The surface we are looking at belongs to a LytTR family DNA-binding domain-containing protein from Caulobacteraceae. It is a patch of strands and adjoining loops, with hydrophobic side chains lying among charged ones. Our binder is a helical miniprotein of 65 residues.

Here is the target: MTRAAARPNCLTVASARGVERVPLCDILAVVGADDYVELRLRKGRRLLHAARLDRLEAELPSVFLRVHRSVIANLAHARGFEREDGRNRLLMDEGLPLPISRSRVSAVRDALDDRAVVEPAST

And here is the starting binder: MKNKKARKALKKFLIDMIRDEYKTSESLQEAIDNMAAYGKGFPPKEKKVFDEVLKDAVEELRKEQ

Predicted complex (target, then binder):
Amino acid sequence: MTRAAARPNCLTVASARGVERVPLCDILAVVGADDYVELRLRKGRRLLHAARLDRLEAELPSVFLRVHRSVIANLAHARGFEREDGRNRLLMDEGLPLPISRSRVSAVRDALDDRAVVEPAST
Amino acid sequence: MKNKKARKALKKFLIDMIRDEYKTSESLQEAIDNMAAYGKGFPPKEKKVFDEVLKDAVEELRKEQ
């Protein structure tokens, strides 16, 4: 059995000139519509990628968290959590707000709290 | 048959992305051509659906002109 790359540092995305290798660290969010996703990148870039959101969720590192039925957020770019007008939103770098499904709020909050304890306080 | 919900979502993506591209393009046709180029790298079935939905998106955008 051959082991495929389980944790790519990049996504390979189709482009007009063939392919672009998009570093995962440049991806703020992935917004899906079944067979296609929109990648929201740093500096306001958008790319269209032929992929299913649930497939990407399974392949991406766990720092990429499903926050909404159509949204995966890269928590490395998350700044915090807010509640506004009865809606829960994930605050991202570069002013990008992302919706959080009501049923996912607890998991998102727990994930943000876990990242806040990234360094041992007793060192 | 195709999933109507998925095609509707893709159409919204394409319309929004073409509008953004148009902000820095010389013409709507140039923005449309740039969007069409994304499909060149798609697998055949996905390219077919992409081209069909792009045609629908373009029709809607032109009604707005």
């Amino acid at each position: 059995m051959t082991r495929a790359a389980a944790r790519p540092n990049c996504l390979t995305v189709a482009s007009a000139r063939g392919v672009e290798r998009v570093p995962l660290c440049d991806i703020l969010a992935v917004v899906g519509a079944d067979d296609y996703v929109e990648l929201r990148l740093r500096k306001g870039r958008r790319l269209l990628h032929a992929a299913r959101l649930d497939r990407l969720e399974a392949e991406l590192p766990s720092v990429f968290l499903r926050v909404h039925r159509s949204v995966i957020a890269n928590l490395a770019h998350a700044r915090g959590f807010e509640r506004e007008d009865g809606r829960n939103r994930l605050l991202m770098d570069e002013g990008l707000p992302l919706p959080i499904s009501r049923s996912r709020v607890s998991a998102v909050r727990d994930a943000l709290d876990d990242r806040a304890v990234v360094e041992p306080a007793s060192t | 048959m195709k999933n109507k919900k998925a095609r509707k979502a893709l159409k919204k993506f394409l319309i929004d992305m073409i509008r953004d591209e148009y902000k820095t393009s010389e013409s709507l046709q140039e923005a449309i051509d740039n969007m069409a180029a994304y499909g060149k790298g798609f697998p055949p079935k996905e390219k077919k659906v992409f081209d069909e939905v792009l045609k629908d998106a373009v029709e809607e955008l032109r009604k707005e002109q």

All the structures and binding effects are computed rather than measured, so they could be mistaken. We compare each mutant with the baseline, the best design so far. The starting binder cannot be placed reliably on the target, so we begin without contacts to lean on.

We make a substitution in the binder's first helix, Met17Gln. The predicted outcome for binding is a decline. The mutant has no reliable placement either, but the loss of a hydrophobic side chain may be the cost.

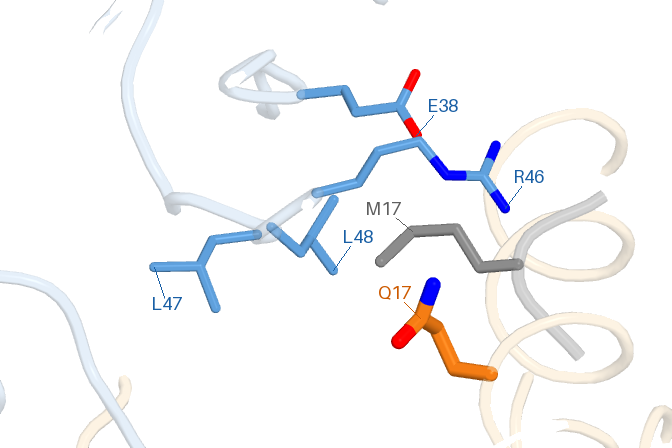
Met17Gln near target Glu38, Arg46, Leu47 and Leu48, with the old side chain gray, the new one orange and target residues blue. Dashes in these pictures mark polar contacts in a single prediction; the text goes by what most predictions agree on, which may be fewer bonds.

Now Phe50Asn, in the binder's third helix. For binding, the prediction is unfavorable. Its position on the target stays uncertain; a small amide may be a poor stand-in for a large nonpolar ring.

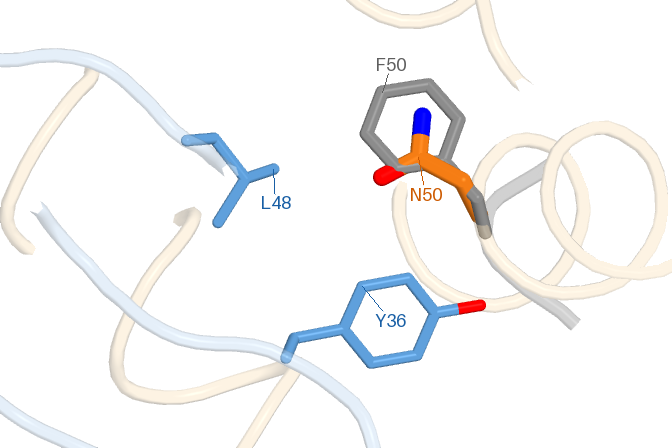
Phe50Asn, shown with target Tyr36 and Leu48.

If we make Leu10Ala, in the first helix, binding is predicted to be poorer. Alanine suits a helix, so the missing bulk is the likelier cause, though we have no dependable contacts to check.

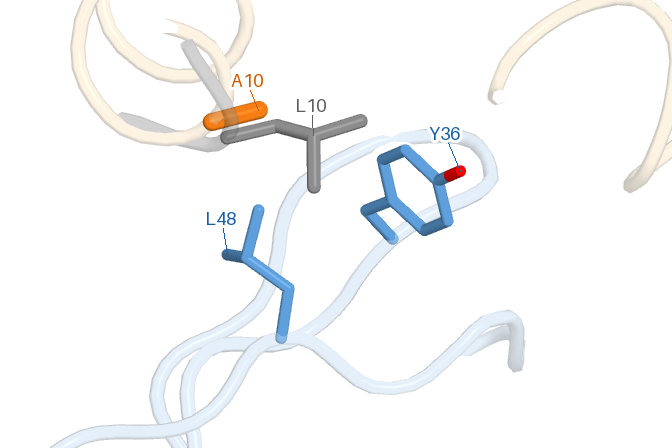
Leu10Ala near target Tyr36 and Leu48, with the old binder overlaid on the new pose.

When we put in Leu10Phe together with Ala37Ser, in the second helix, predicted affinity falls. The complex is still unresolved, and we cannot tell which substitution is responsible.

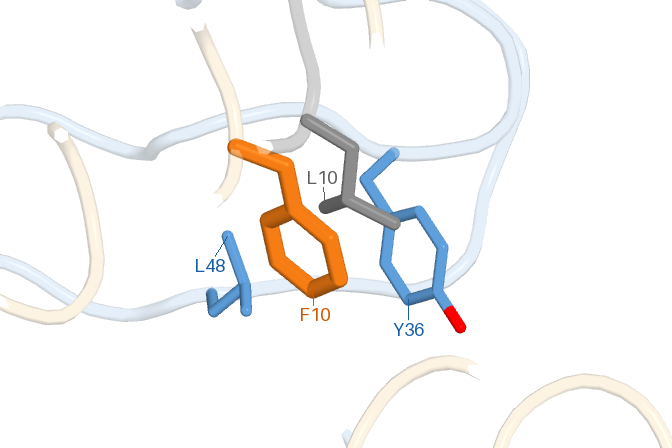
Leu10Phe, shown with target Tyr36 and Leu48.

Next we change the loop between the binder's second and third helices, with Phe42His. The computed outcome is a decline. Histidine keeps a ring but is more polar, which may matter, although no trustworthy pose shows us why.

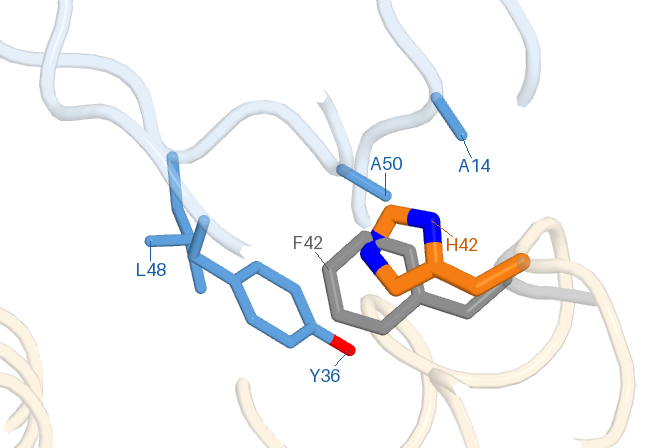
Phe42His beside target Ala14, Tyr36, Leu48 and Ala50.

Take Asp16Gln, which removes a negative charge from the first helix. The prediction is essentially no effect. With the binder still unplaced, that tells us little about what the charge might do in a docked complex.

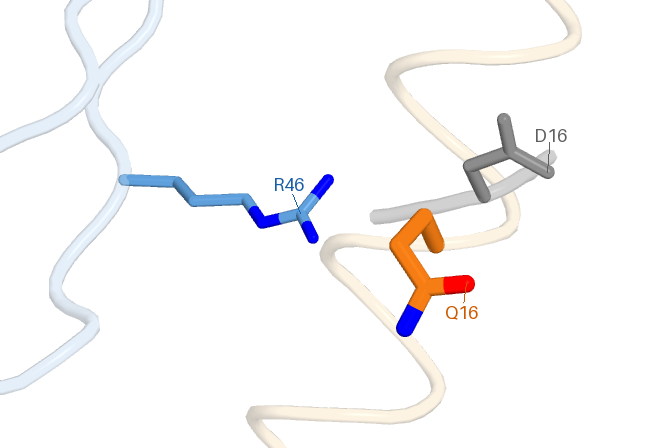
Asp16Gln, shown with target Arg46.

If we combine Ala6Arg, in the first helix, with Phe42Ser, in the loop, binding is expected to be poorer. There is no credible pose and we cannot separate the two, but this again puts a polar residue in place of Phe42.

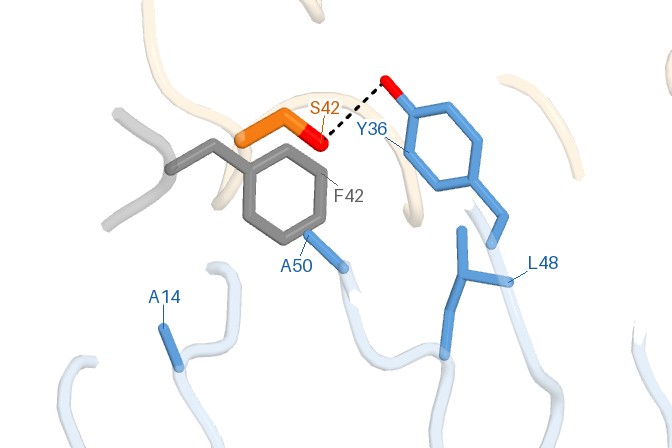
Phe42Ser beside target Ala14, Tyr36, Leu48 and Ala50.

When we put Phe50Ile into the third helix, predicted affinity holds. The placement remains doubtful and we keep phenylalanine. Set beside the asparagine result, this suggests that the position needs hydrophobic character more than a ring.

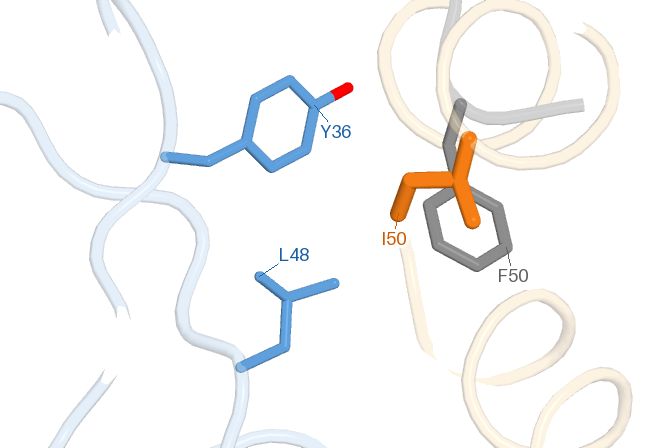
Phe50Ile, shown with target Tyr36 and Leu48.

We return to the first helix with Leu10Ser. The modelled outcome is a decline, again without a reliable pose. Serine, like alanine, may simply supply too little nonpolar bulk. Our baseline is still the starting sequence.

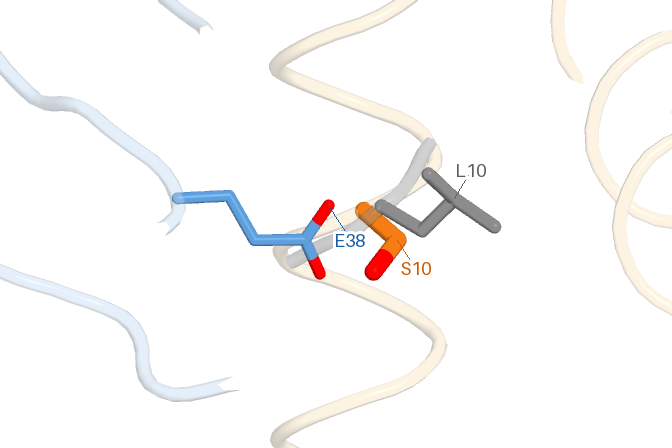
Leu10Ser with target Glu38, the old binder overlaid on the new pose.

Now consider Lys2Met, in the binder's opening loop, with Ala37Gly, in its second helix. The prediction is favorable, and we have a confident pose. Met2 rests against the target's Asp34 and Tyr36, while Gly37 only grazes the target's Ser15 and Ala16. Methionine may offer the tyrosine a better nonpolar partner, or glycine may let the helix settle closer; neither is tested alone. Both go into the baseline.

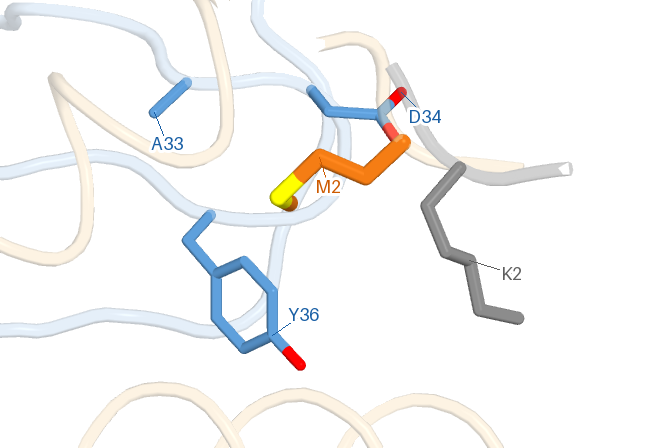
Lys2Met near target Ala33, Asp34 and Tyr36, with the old binder overlaid on the new pose.

The binder's Phe13, in the first helix, lies across the target's Val31, Gly32, Ala33, Val37 and Glu38. If we make Phe13Leu, binding is predicted to be far poorer. The confident pose disappears. Glycine and alanine leave a strand's backbone exposed, and a broad, flat ring probably covers it in a way that branched leucine cannot.

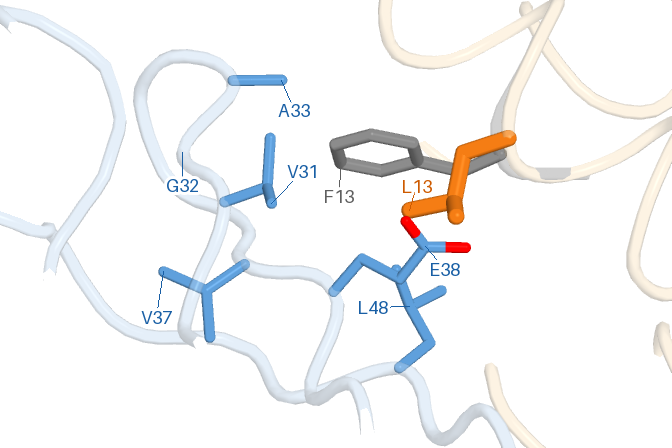
Phe13Leu with target Val31, Gly32, Ala33, Val37, Glu38 and Leu48, the mutant overlaid on the earlier pose.

The binder's Glu46, in the third helix, sits near the target's Asp35 and meets the target's Tyr36 through packing and a backbone hydrogen bond. When we put in Glu46Leu, predicted affinity rises. Leucine packs against both residues and keeps that bond, although a backbone hydrogen bond between the binder's Phe50 and the same tyrosine is lost. The likely gain is that nonpolar contact replaces repulsion between two negative charges. We carry Leu46 forward.

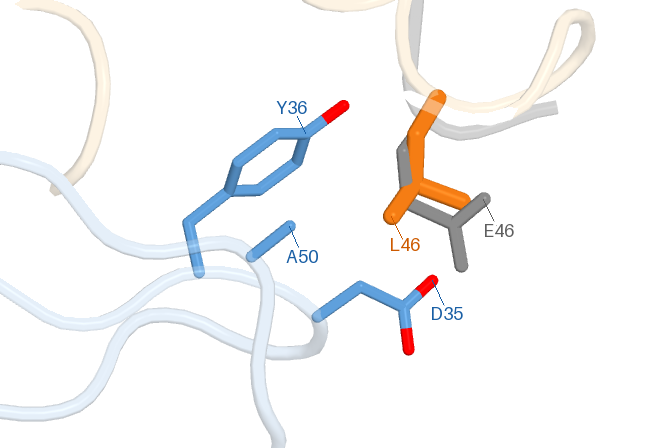
Glu46Leu beside target Asp35, Tyr36 and Ala50.

A turn along that helix, the binder's Val49 also leans on the target's Tyr36, and we make Val49Ile. The predicted outcome is a decline. Isoleucine touches the same tyrosine, so the contacts do not explain the result. Perhaps the extra carbon crowds a snug fit.

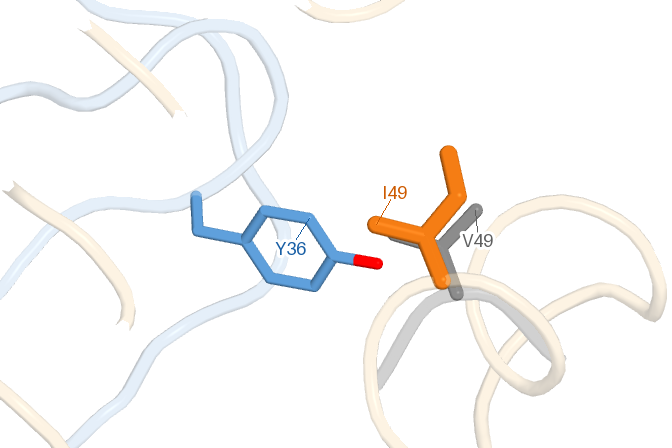
Val49Ile, shown with target Tyr36.

Now Tyr38Ile, in the binder's second helix, where the tyrosine contacts the target's Ser15 and Leu48. The prediction is strongly favorable. Isoleucine lies against the target's Ala14 and Ser15, and the binder's Phe42 now reaches Ala14 as well. A more compact nonpolar side chain plausibly lets helix and loop close onto this strand together. Ile38 joins the baseline.

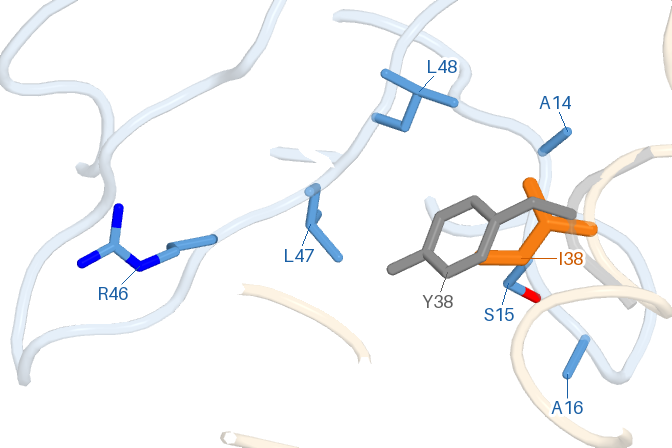
Tyr38Ile among target Ala14, Ser15, Ala16, Arg46, Leu47 and Leu48.

The binder's Leu10 touches the target's Tyr36 and Leu48, and its Val49 touches that same tyrosine. If we make Leu10Gln and Val49Ile together, binding is expected to be far poorer. The binder can no longer be placed with confidence. Val49Ile was already unfavorable on the previous baseline, so we cannot blame glutamine alone, but a polar amide seems ill suited to these hydrophobic neighbors.

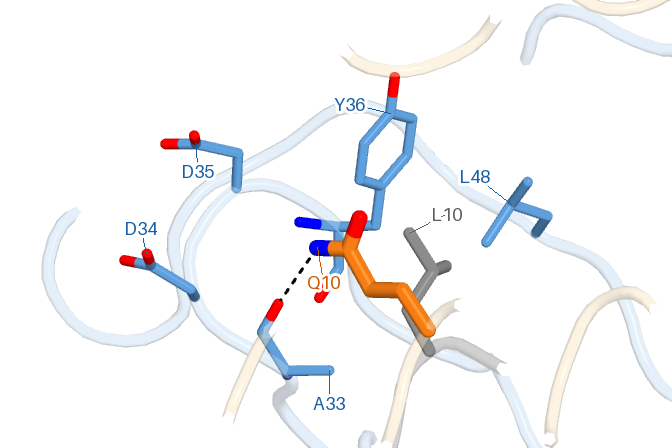
Leu10Gln with target Ala33, Asp34, Asp35, Tyr36 and Leu48.

The binder's Ala9, in the first helix, just brushes the target's Ala33. When we put in Ala9Ser, predicted affinity holds. Serine makes the same faint contact, probably too peripheral for a hydroxyl to matter. We keep alanine.

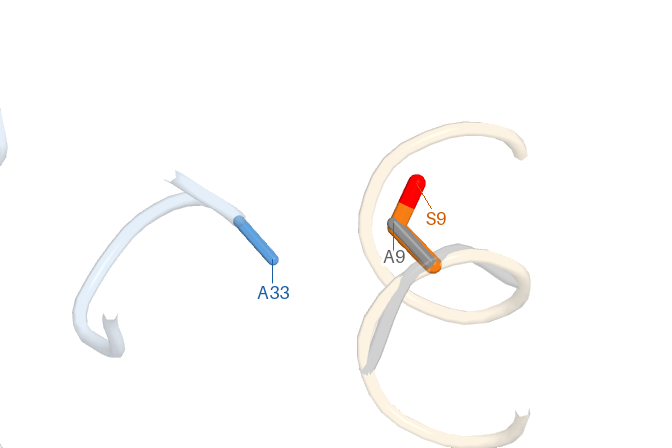
Ala9Ser, shown with target Ala33.

In the same helix, the binder's Ala6 sits against the target's Ala33, and Phe13 still covers its stretch from target Val31 to Glu38. We make Ala6Asn and Phe13Leu together. The computed outcome is a steep decline. Asn6 packs against the target's Asp34 and hydrogen-bonds to it, but Leu13 retains only Glu38. The binder's Leu10 lets go of target Leu48, and its Asp16 loses both its packing on target Arg46 and its like-charge approach to Glu38. Since Phe13Leu was very costly by itself, the missing ring is the likely cause, and the new hydrogen bond does not make up for it.

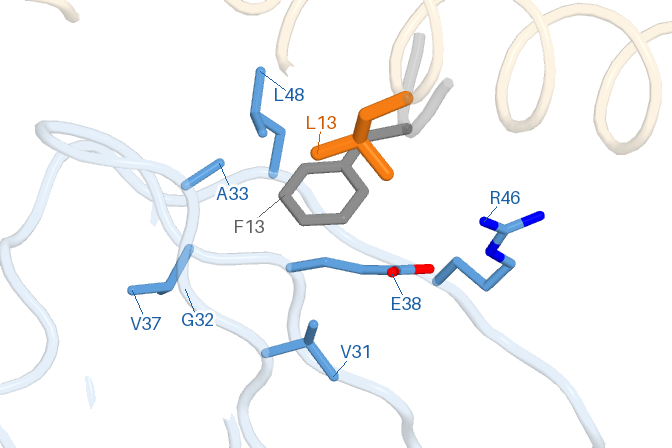
Phe13Leu with target Val31, Gly32, Ala33, Val37, Glu38, Arg46 and Leu48.

The best design overall therefore carries Lys2Met, Ala37Gly, Glu46Leu and Tyr38Ile. It has a confidently modelled interface and is predicted to bind far better than the start.

Here is its sequence: MMNKKARKALKKFLIDMIRDEYKTSESLQEAIDNMAGIGKGFPPKLKKVFDEVLKDAVEELRKEQ

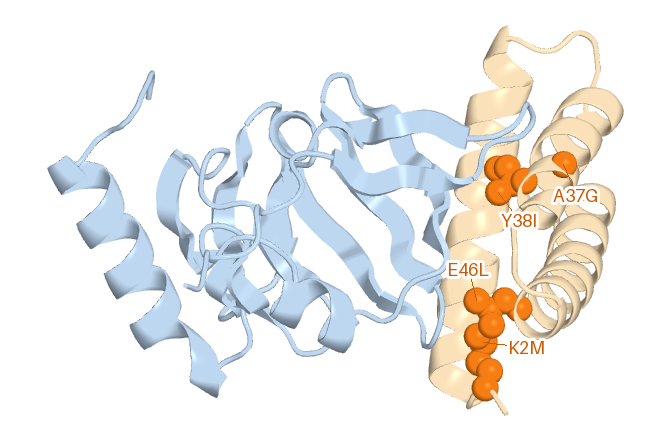
The whole final complex, with the target pale blue, the binder pale orange and side chains that differ from the start as orange spheres.

So what does this target want? The predictions favor broad hydrophobic cover of its strands. They favor phenylalanine at binder position 13, over the target's Val31 to Ala33, and leucine at position 10, against the target's Tyr36 and Leu48. Binder Met17, Met35, Phe42 and Phe50 also gather on Leu48. Of those, positions 17, 42 and 50 fare worse with polar replacements, although that evidence comes from designs without a reliable pose.

Around the target's Tyr36, the predictions favor leucine at binder position 46 and valine at 49, with Met2 supported only as a pair with Gly37. Beside the target's Ala14 and Ser15, they strongly favor isoleucine over tyrosine at binder position 38. The binder's Asp16 and Asp20 form salt bridges with the target's Arg46, though their worth is untested in the docked design, and binder position 9 tolerates alanine or serine.

On these predictions, the things to avoid are an acidic side chain beside the target's Asp35, polar residues in the hydrophobic cluster, isoleucine at binder position 49 and, above all, trading the ring of the binder's Phe13 for leucine.